The target was a bacterial periplasmic binding protein domain-containing protein.

Target sequence: MCGYVGADLTVQGRALGEEVIRKYGLKSGDYAIVYGAWGDPGRYIREEATAVAFEEAGIIVTRIKSLPEWAADPSLALPTYSAAVLALPEVKAICYTGGQALGAAGLYMEAVGREPGEIINFGYDLSPEVTLNFKQGWVQLTSDQQPFLQGYIPTLSIALTVKYELAPLNVDTSKGFVDETSFAAVAELVELGVR

Starting minibinder sequence: SERVRRLVKEGLEDLKDYLKNNKPYDEYSEESYKFASMGNEALELIFLDDGDYTVDEAIEYVKNKYNADEKSLRLLRELMEIIDEAN

Structure prediction before any mutation:
């Protein structure tokens, strides 16, 4: 047994929602948008967990469907995401589905006339585009489940068990966050694909 | 050795089960999990069932298949050599 290294998607999504509420002071009655593959069974587990954490806190969530092709070209989402924000001018926080979508937060905010930091843009995963959007102030928080470590640590555990009879470790990566104070430290690793 | 084969098989089954059930859903998640895929394949090529690759051969195979960088390959080679030494 190589040990468990990874993130339960429900735990990840819930932890992200709770951290956004705590860190940025969201309150009952505030509005949020959660982008996700709504309607595609099994493909919105972490987004639903974030939305539920918000709803349990009294936050009013609008779920907007993301299409698979938008991950490859986030500019295709521009009409839909612009309309969602324009229809909800009081929105406080927006959750994005992954590193490509979150890495386009600045594009979407500029299209609707919003300034950096005006809306809490947050979501999942890292990419070079996400680190740029942290630097520019468009993105505030991302949940980083560290997929490199999810491969490296179990393989190391096999090697250590074979060589030394060591028991494998269980490592939970579901509650790792990167924010405006920590993104610079990992930016080079993101460029190398080691994060 | 049968001990090494058993331990590698057990560890690989656990990792594959996790990746099947928990990896991210966007089309670029394969790049995010690249090291895990390289490790799984190298373990199979060297240690499991019909595995008759040397460490060198397996590293070259995954280098080409995944267009992998030298840092990742060095880490992977180190791990494979540790396991192979006990084989």
């Amino acid at each position: 047994m190589c040990g468990y290294v990874g993130a339960d998607l429900t735990v990840q999504g819930r932890a992200l929602g709770e951290e956004v509420i705590r860190k940025y002071g969201l309150k009952s009655g505030d509005y949020a948008i959660v982008y996700g593959a709504w309607g595609d069974p099994g493909r919105y587990i972490r987004e639903e967990a974030t939305a539920v954490a918000f709803e349990e806190a009294g936050i009013i969530v609008t779920r907007i469907k993301s299409l698979p092709e938008w991950a490859a070209d986030p500019s295709l989402a521009l009409p839909t995401y612009s309309a969602a924000v324009l229809a909800l001018p009081e929105v406080k926080a927006i959750c994005y589905t992954g590193g490509q979508a979150l890495g386009a937060a600045g594009l979407y905010m500029e299209a609707v006339g919003r300034e950096p930091g005006e809306i809490i843009n947050f979501g999942y995963d890292l990419s070079p585009e996400v680190t740029l959007n942290f630097k520019q102030g468009w993105v505030q928080l991302t949940s980083d489940q560290q997929p490199f470590l999810q491969g490296y640590i179990p393989t190391l555990s096999i090697a250590l068990t074979v060589k030394y009879e060591l028991a494998p470790l269980n490592v939970d990566t579901s509650k790792g966050f990167v924010d405006e104070t920590s993104f610079a430290a990992v930016a080079e690793l993101v460029e190398l694909g080691v994060r | 050795s049968e001990r090494v084969r058993r331990l590698v098989k057990e560890g690989l089954e656990d990792l594959k089960d996790y990746l099947k059930n928990n990896k991210p859903y966007d089309e670029y998640s394969e790049e995010s999990y690249k090291f895990a895929s390289m490790g799984n394949e190298a373990l199979e090529l060297i240690f499991l069932d019909d595995g008759d690759y040397t460490v060198d051969e397996a590293i070259e195979y995954v280098k080409n298949k995944y267009n992998a960088d030298e840092k990742s390959l060095r880490l992977l080679r180190e791990l494979m050599e540790i396991i192979d030494e006990a084989n």

All structures and binding outcomes here were predicted by computation, and none was measured.

## Candidate 1: E10A

The swap E10A shortened a glutamate in the binder's first helix that had only grazed target M1. Predicted binding was stronger than for the starting design, and this candidate became the template, the design on which further swaps were made.

The alanine was just as marginal a contact. Nearby, binder D14 settled against target M1, while binder Y25 and Y33 lost hydrogen bonds to target G42 and Q145, respectively. Alanine's preference for helices may have helped, but the contacts did not clearly explain the gain.

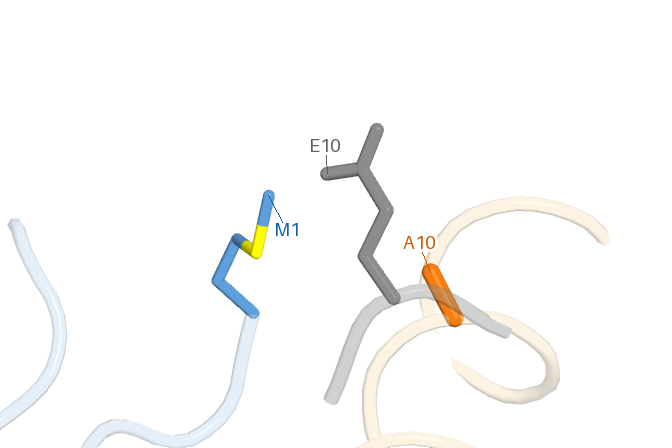
E10A beside target M1, with the old side chain in gray, the new one in orange and the target in blue. Here and below, any dashes link polar atoms that lie close in one sampled model; the text goes by what most predictions agree on, which may be fewer bonds.

## Candidate 2: R3M

Binder R3, near the beginning of helix 1, formed a salt bridge with target E165 and both touched target V162 and hydrogen-bonded to its backbone. With R3M, the candidate was a much poorer predicted binder, so the template kept arginine.

The variant could not be placed reliably on the target, leaving methionine's contacts unknown. Its side chain has neither a positive charge nor a hydrogen-bond donor, which suggests that arginine's polar interactions anchored this end of the helix.

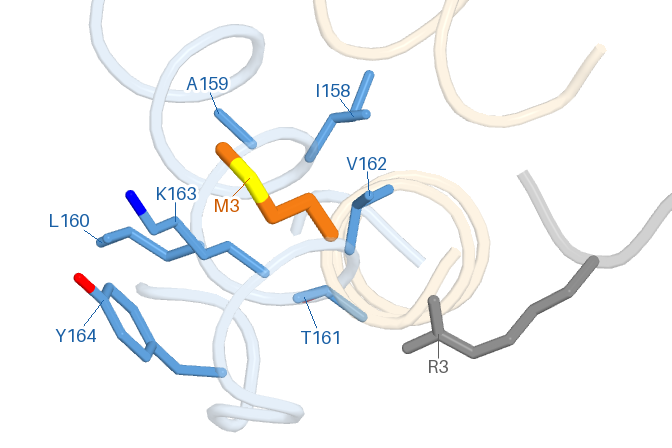
R3M overlaid on the template's pose, with target residues I158 through Y164.

## Candidate 3: Y28R

Y28R replaced a helix 2 tyrosine that rested against target A71 and Q100. Predicted binding was far weaker, and the swap was dropped.

The binder shifted on the target. Its new arginine paired with target D125 and touched target P147, but also lay near the positive charge of target R195. Binder D14, Y18 and Y25 lost their packing against target M1, Y4 and R43, respectively. Repulsion and the loss of the aromatic ring probably outweighed the new salt bridge.

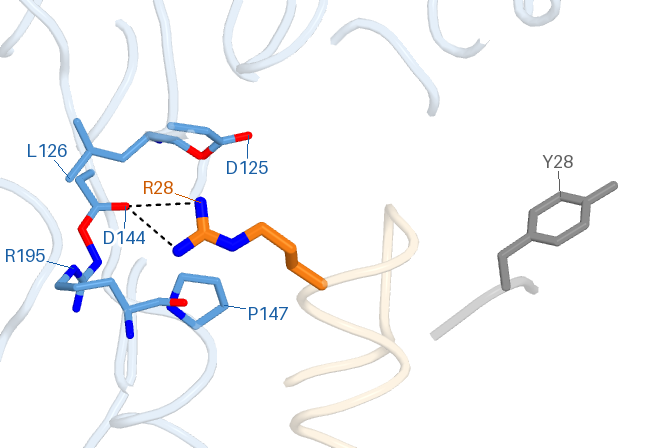
Y28R with the template overlaid on the candidate's pose, near target D125, P147 and R195.

## Candidate 4: K71L

In helix 4, K71L removed the charge from a binder residue that only brushed target L189. The result was a better predicted binder, and K71L joined E10A in the template.

The leucine made just a glancing contact with target V194, while binder Y18, some way off, gained packing and a hydrogen bond with target Q150. A nonpolar side chain plausibly suited this leucine- and valine-bearing edge of the target, although so light a contact was thin evidence for that explanation.

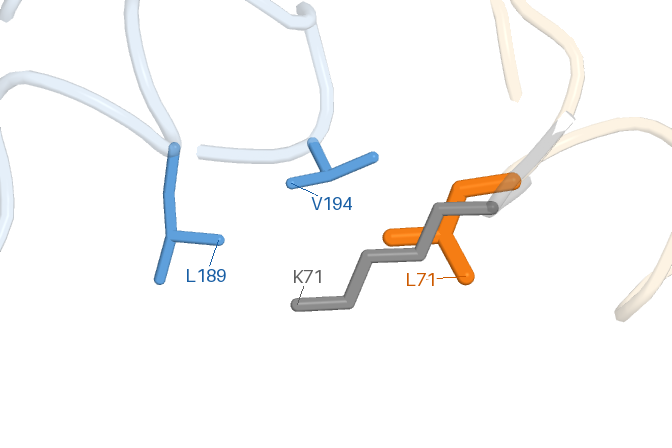
K71L with target L189 and V194.

## Candidate 5: Y18H/D52N/D69S

This candidate combined Y18H in helix 1 with the loop swaps D52N/D69S. Binder Y18 had lain against target Y4, G6 and Q150, hydrogen-bonding to Q150 and the backbone of target A7. Binder D52 had no consistent partner, and D69 skimmed target L192 and V194. Predicted binding strengthened, and all three swaps were carried forward.

The smaller H18 still touched target Y4 and hydrogen-bonded to the backbone of target G3. Binder N22 now engaged target Y4, and binder L19 reached target Q150, perhaps using room the tyrosine had vacated. Binder S69 hydrogen-bonded to the backbone of target L192, while N52 remained without a partner. Either contact site could have contributed, as no swap was tested alone.

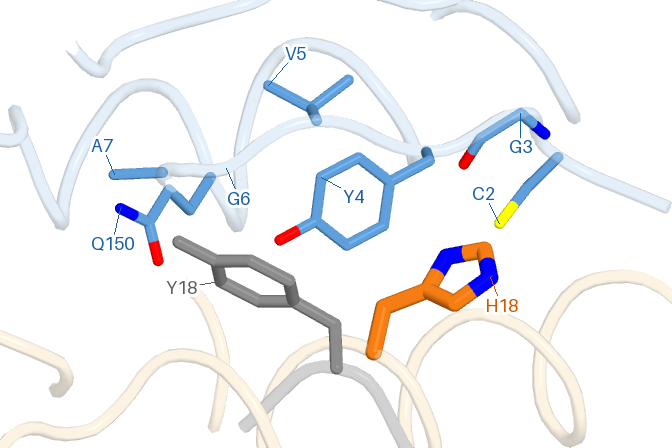
Y18H among target residues including G3, Y4, A7 and Q150.

## Candidate 6: H18Y/Y25E/L71R

H18Y/Y25E/L71R restored the helix 1 tyrosine and placed charges in a loop and in helix 4. Binder H18 had contacted target G3 and Y4, and L71 by now packed against target L192 and V194. Binder Y25 had rested on target R43 and Y44, with hydrogen bonds to the target backbone from R43 to I45. This was a far poorer predicted binder, and the template stood.

In the altered pose, Y18 touched target Q150, E25 had no lasting contact, and R71 scarcely reached target V194. Binder N22 also let go of target Y4. The swaps seemed to loosen several patches at once, but their shares could not be separated.

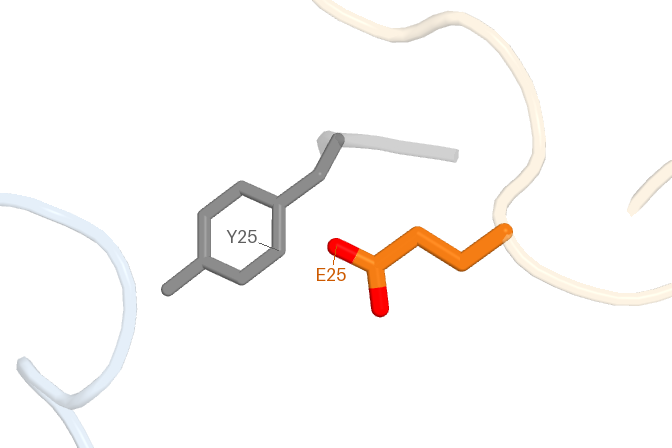
Y25E with the template overlaid on the candidate's pose and no target residue near enough to be drawn.

## Candidate 7: G11Y/S32N

G11Y/S32N enlarged a residue in each of the first two helices. Binder G11 had been barely within reach of target M1, C2 and I158, and S32 lay against target P147. The pair gave stronger predicted binding and entered the template.

Y11 spread across target C2, I158, T161 and P168 and hydrogen-bonded to T161. N32 retained the contact with target P147 and added a hydrogen bond to the backbone of target L126. Binder D14 and N22 also gained hydrogen bonds to the target backbone, at C2 and A7, though binder H18 and Y25 lost those to target G3 and R43. The ring likely filled a largely nonpolar space that glycine had left open, while the amide extended serine's reach. Neither swap could be credited alone.

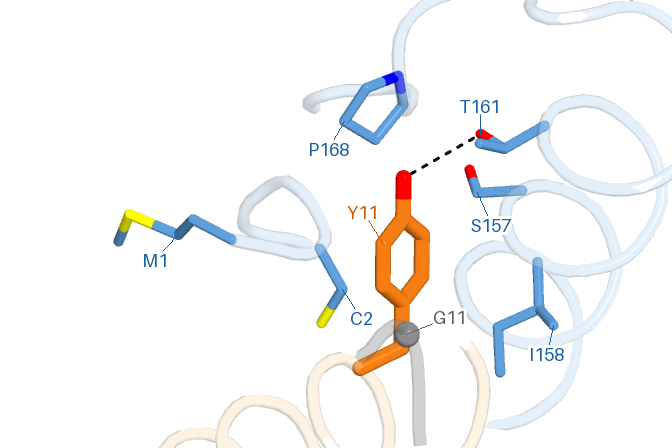
G11Y with target residues including C2, I158, T161 and P168.

## Candidate 8: E85D

Near the end of helix 4, E85D shortened the acidic side chain that formed a salt bridge with target K163. Predicted binding was essentially unchanged, and the template retained glutamate.

Aspartate made the same salt bridge. The flexible target lysine could apparently accommodate an acid of either length.

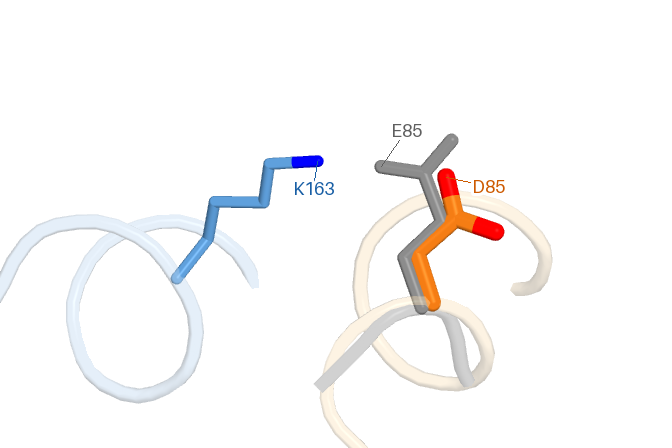
E85D beside target K163.

## Candidate 9: N22R/Y28W/E85K

N22R/Y28W/E85K altered helices 1, 2 and 4. Binder N22 had nestled against target G6, A7 and Q150, within a hydrogen-bond network involving target Y4, A7, Q145 and Q150. Binder Y28 had covered target Q100, S127 and P128 and hydrogen-bonded to target E129, while E85 paired with target K163. The candidate was a poorer predicted binder and was set aside.

R22 held on to target Q150 and found the backbone of target V5, but gave up the rest of the network. Neither W28 nor K85 made a stable contact. Arginine and tryptophan may have been too bulky for their sites, and lysine could not pair with another lysine. Which change mattered most remained unresolved.

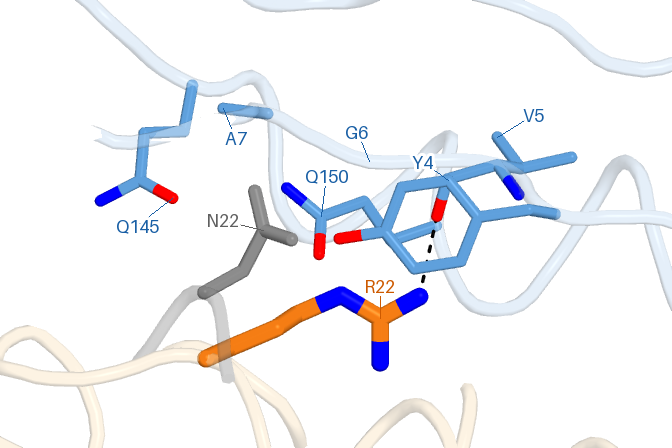
N22R with target Y4 through A7, Q145 and Q150.

## Candidate 10: L19Y/L75F

L19Y/L75F turned two binder leucines into aromatic residues. L19 in helix 1 had touched target Q150, and L75 in helix 4 had sat against target F148 and V194. Predicted binding weakened, so both leucines stayed.

Locally, each swap added something: Y19 hydrogen-bonded to the backbone of target Q150, and F75 extended to target Y152. However, binder N22 lost its hold on target G6 and A7. One or both larger rings may have disturbed the close fit around that asparagine.

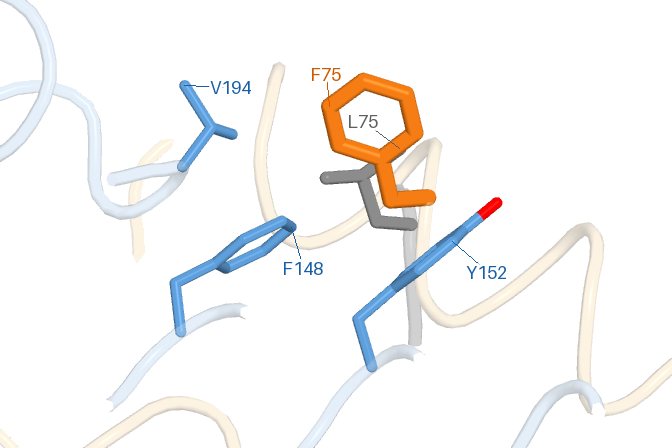
L75F with target F148, Y152 and V194.

## Candidate 11: E27R

E27R reversed the charge of a helix 2 residue that had only a faint contact with target Q100. It produced a poorer predicted binder and was not kept.

The arginine packed against target Q100 and formed a salt bridge with target E129, with no losses seen elsewhere. These contacts did not explain the outcome.

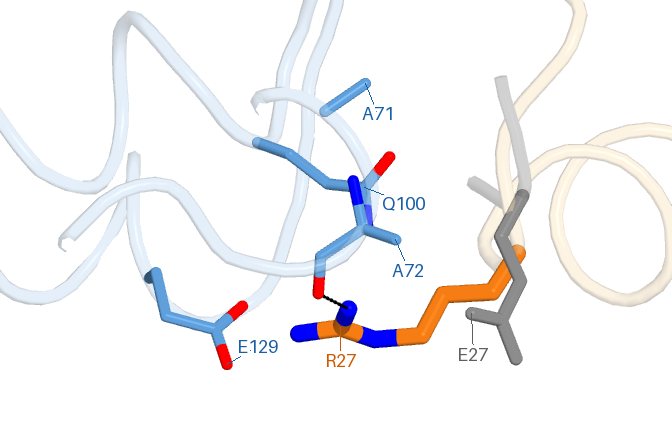
E27R near target A71, A72, Q100 and E129.

## Candidate 12: L7F/D26K

L7F/D26K enlarged a helix 1 leucine resting on target V162 and reversed the charge of a loop aspartate lying close to the similarly charged target D125. Predicted binding was weaker, leaving the template as it was.

F7 touched target T161 as well as V162, whereas K26 found no regular partner. Binder V4 and Y25 gained contacts, but L19 left target Q150, and N22 lost its hydrogen bond to target Y4 and its packing on target G6. As in candidate 10, disruption around binder N22 may have cost more than the additions supplied.

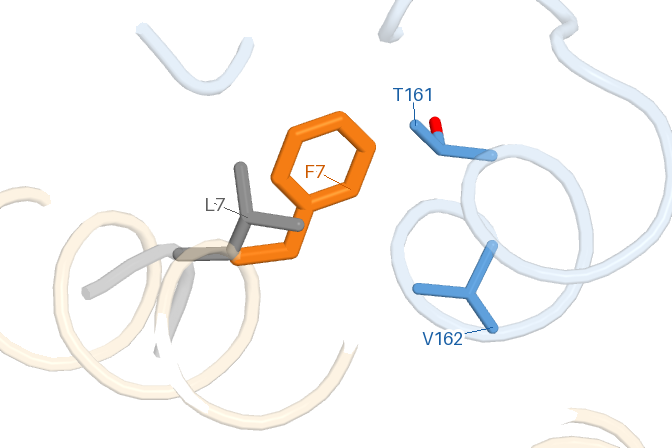
L7F beside target T161 and V162.

## Candidate 13: S72E

Binder S72 in helix 4 lay at the fringe of the target loop containing L192, G193 and V194. Swapping in a longer, charged side chain with S72E made predicted binding much weaker, and serine was retained.

The glutamate pressed against target G193. Farther away, binder D26 and E27 gained salt bridges to target R43 and R46, although E27 also approached the negative target D125. Binder D14, L19 and N22 all lost packing. An acid may have been hard to accommodate beside this nonpolar loop, with effects that spread across the interface.

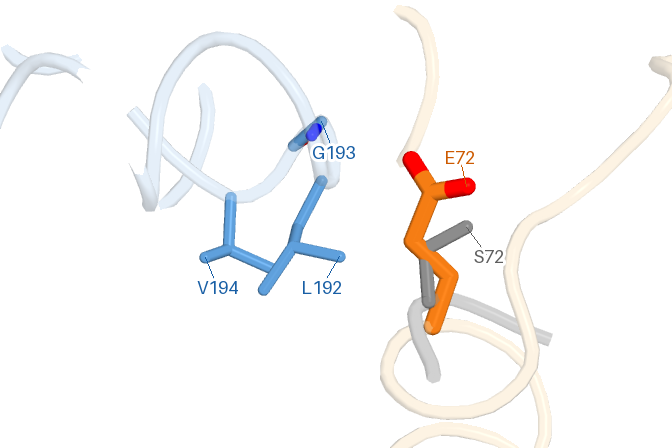
S72E with target L192, G193 and V194.

## Candidate 14: R3N/N22Y

R3N/N22Y changed both ends of helix 1. Binder R3 had engaged target E165 and the V162 backbone, and N22 had held its network around target Y4, A7, Q145 and Q150. The candidate was a much poorer predicted binder, and neither swap was adopted.

N3 made no persistent contact, and Y22 merely leaned on target A7. Binder N32 also lost its hydrogen bond to target L126. Removing polar anchors at both ends was the likely cause, consistent with R3M, though the separate cost of N22Y was unknown.

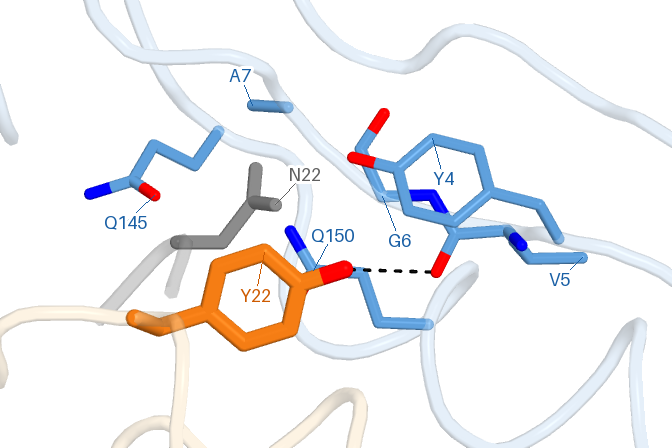
N22Y with target Y4 through A7, Q145 and Q150.

## Candidate 15: F35L/I83V

F35L/I83V trimmed two nonpolar binder side chains. F35 in helix 2 had lain across target F148, G151 and Y152, and I83 in helix 4 had touched target I158 and A159. Predicted binding was far weaker, and the template was left unchanged.

The binder moved, with L35 now against target P147 and F148, while V83 kept isoleucine's partners. Binder R3 lost its salt bridge to target E165, and D14 separated from target C2. The flat phenylalanine ring over the target glycine may have helped set the binder's orientation, but a contribution from I83V could not be excluded.

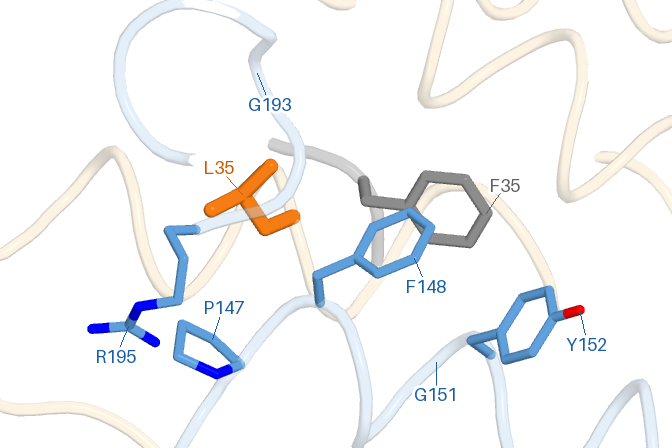
F35L with target residues including P147, F148, G151 and Y152.

## The final design and what the target favored

The best design was candidate 7, carrying E10A/G11Y/Y18H/S32N/D52N/D69S/K71L. It was a far better predicted binder than the starting design, and its interface was modelled with confidence.

Final sequence: SERVRRLVKAYLEDLKDHLKNNKPYDEYSEENYKFASMGNEALELIFLDDGNYTVDEAIEYVKNKYNASELSLRLLRELMEIIDEAN

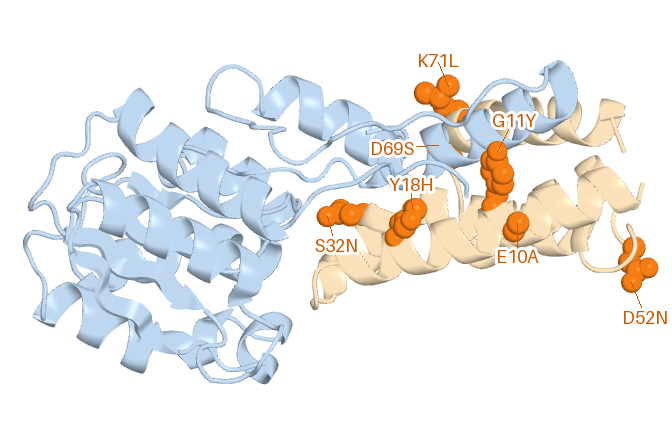
The final complex, with the target in pale blue, the binder in pale orange and side chains that differ from the start as orange spheres.

The predictions favored a nonpolar binder face along the target helix from P147 to V162, supplied by L7, Y11, L15, F35, L75, L79, I82 and I83. Tyrosine at binder position 11 offered both bulk and a hydrogen bond. Beside the target loop from L192 to V194, the preferred binder residues were uncharged: serine at 69 and 72 and leucine at 71.

Around that face, the predictions favored specific polar partners. These were arginine at binder position 3 for target E165, tyrosine at 28 for the patch around target Q100 and E129, and either acid at 85 for target K163. Compact binder residues H18 and N22 fitted beside target Y4, while binder D14, N32 and Y33 supplied further hydrogen bonds.

The single swaps argued against removing binder R3, putting arginine at 27 or 28, or putting glutamate at 72. Less directly, the combined swaps argued against larger residues at 7, 19, 22 and 75, an acid at 25, and smaller residues at 35 and 83. Overall, the predictions favored preserving the fit around binder R3 and N22 over adding salt bridges or aromatic contacts at its expense.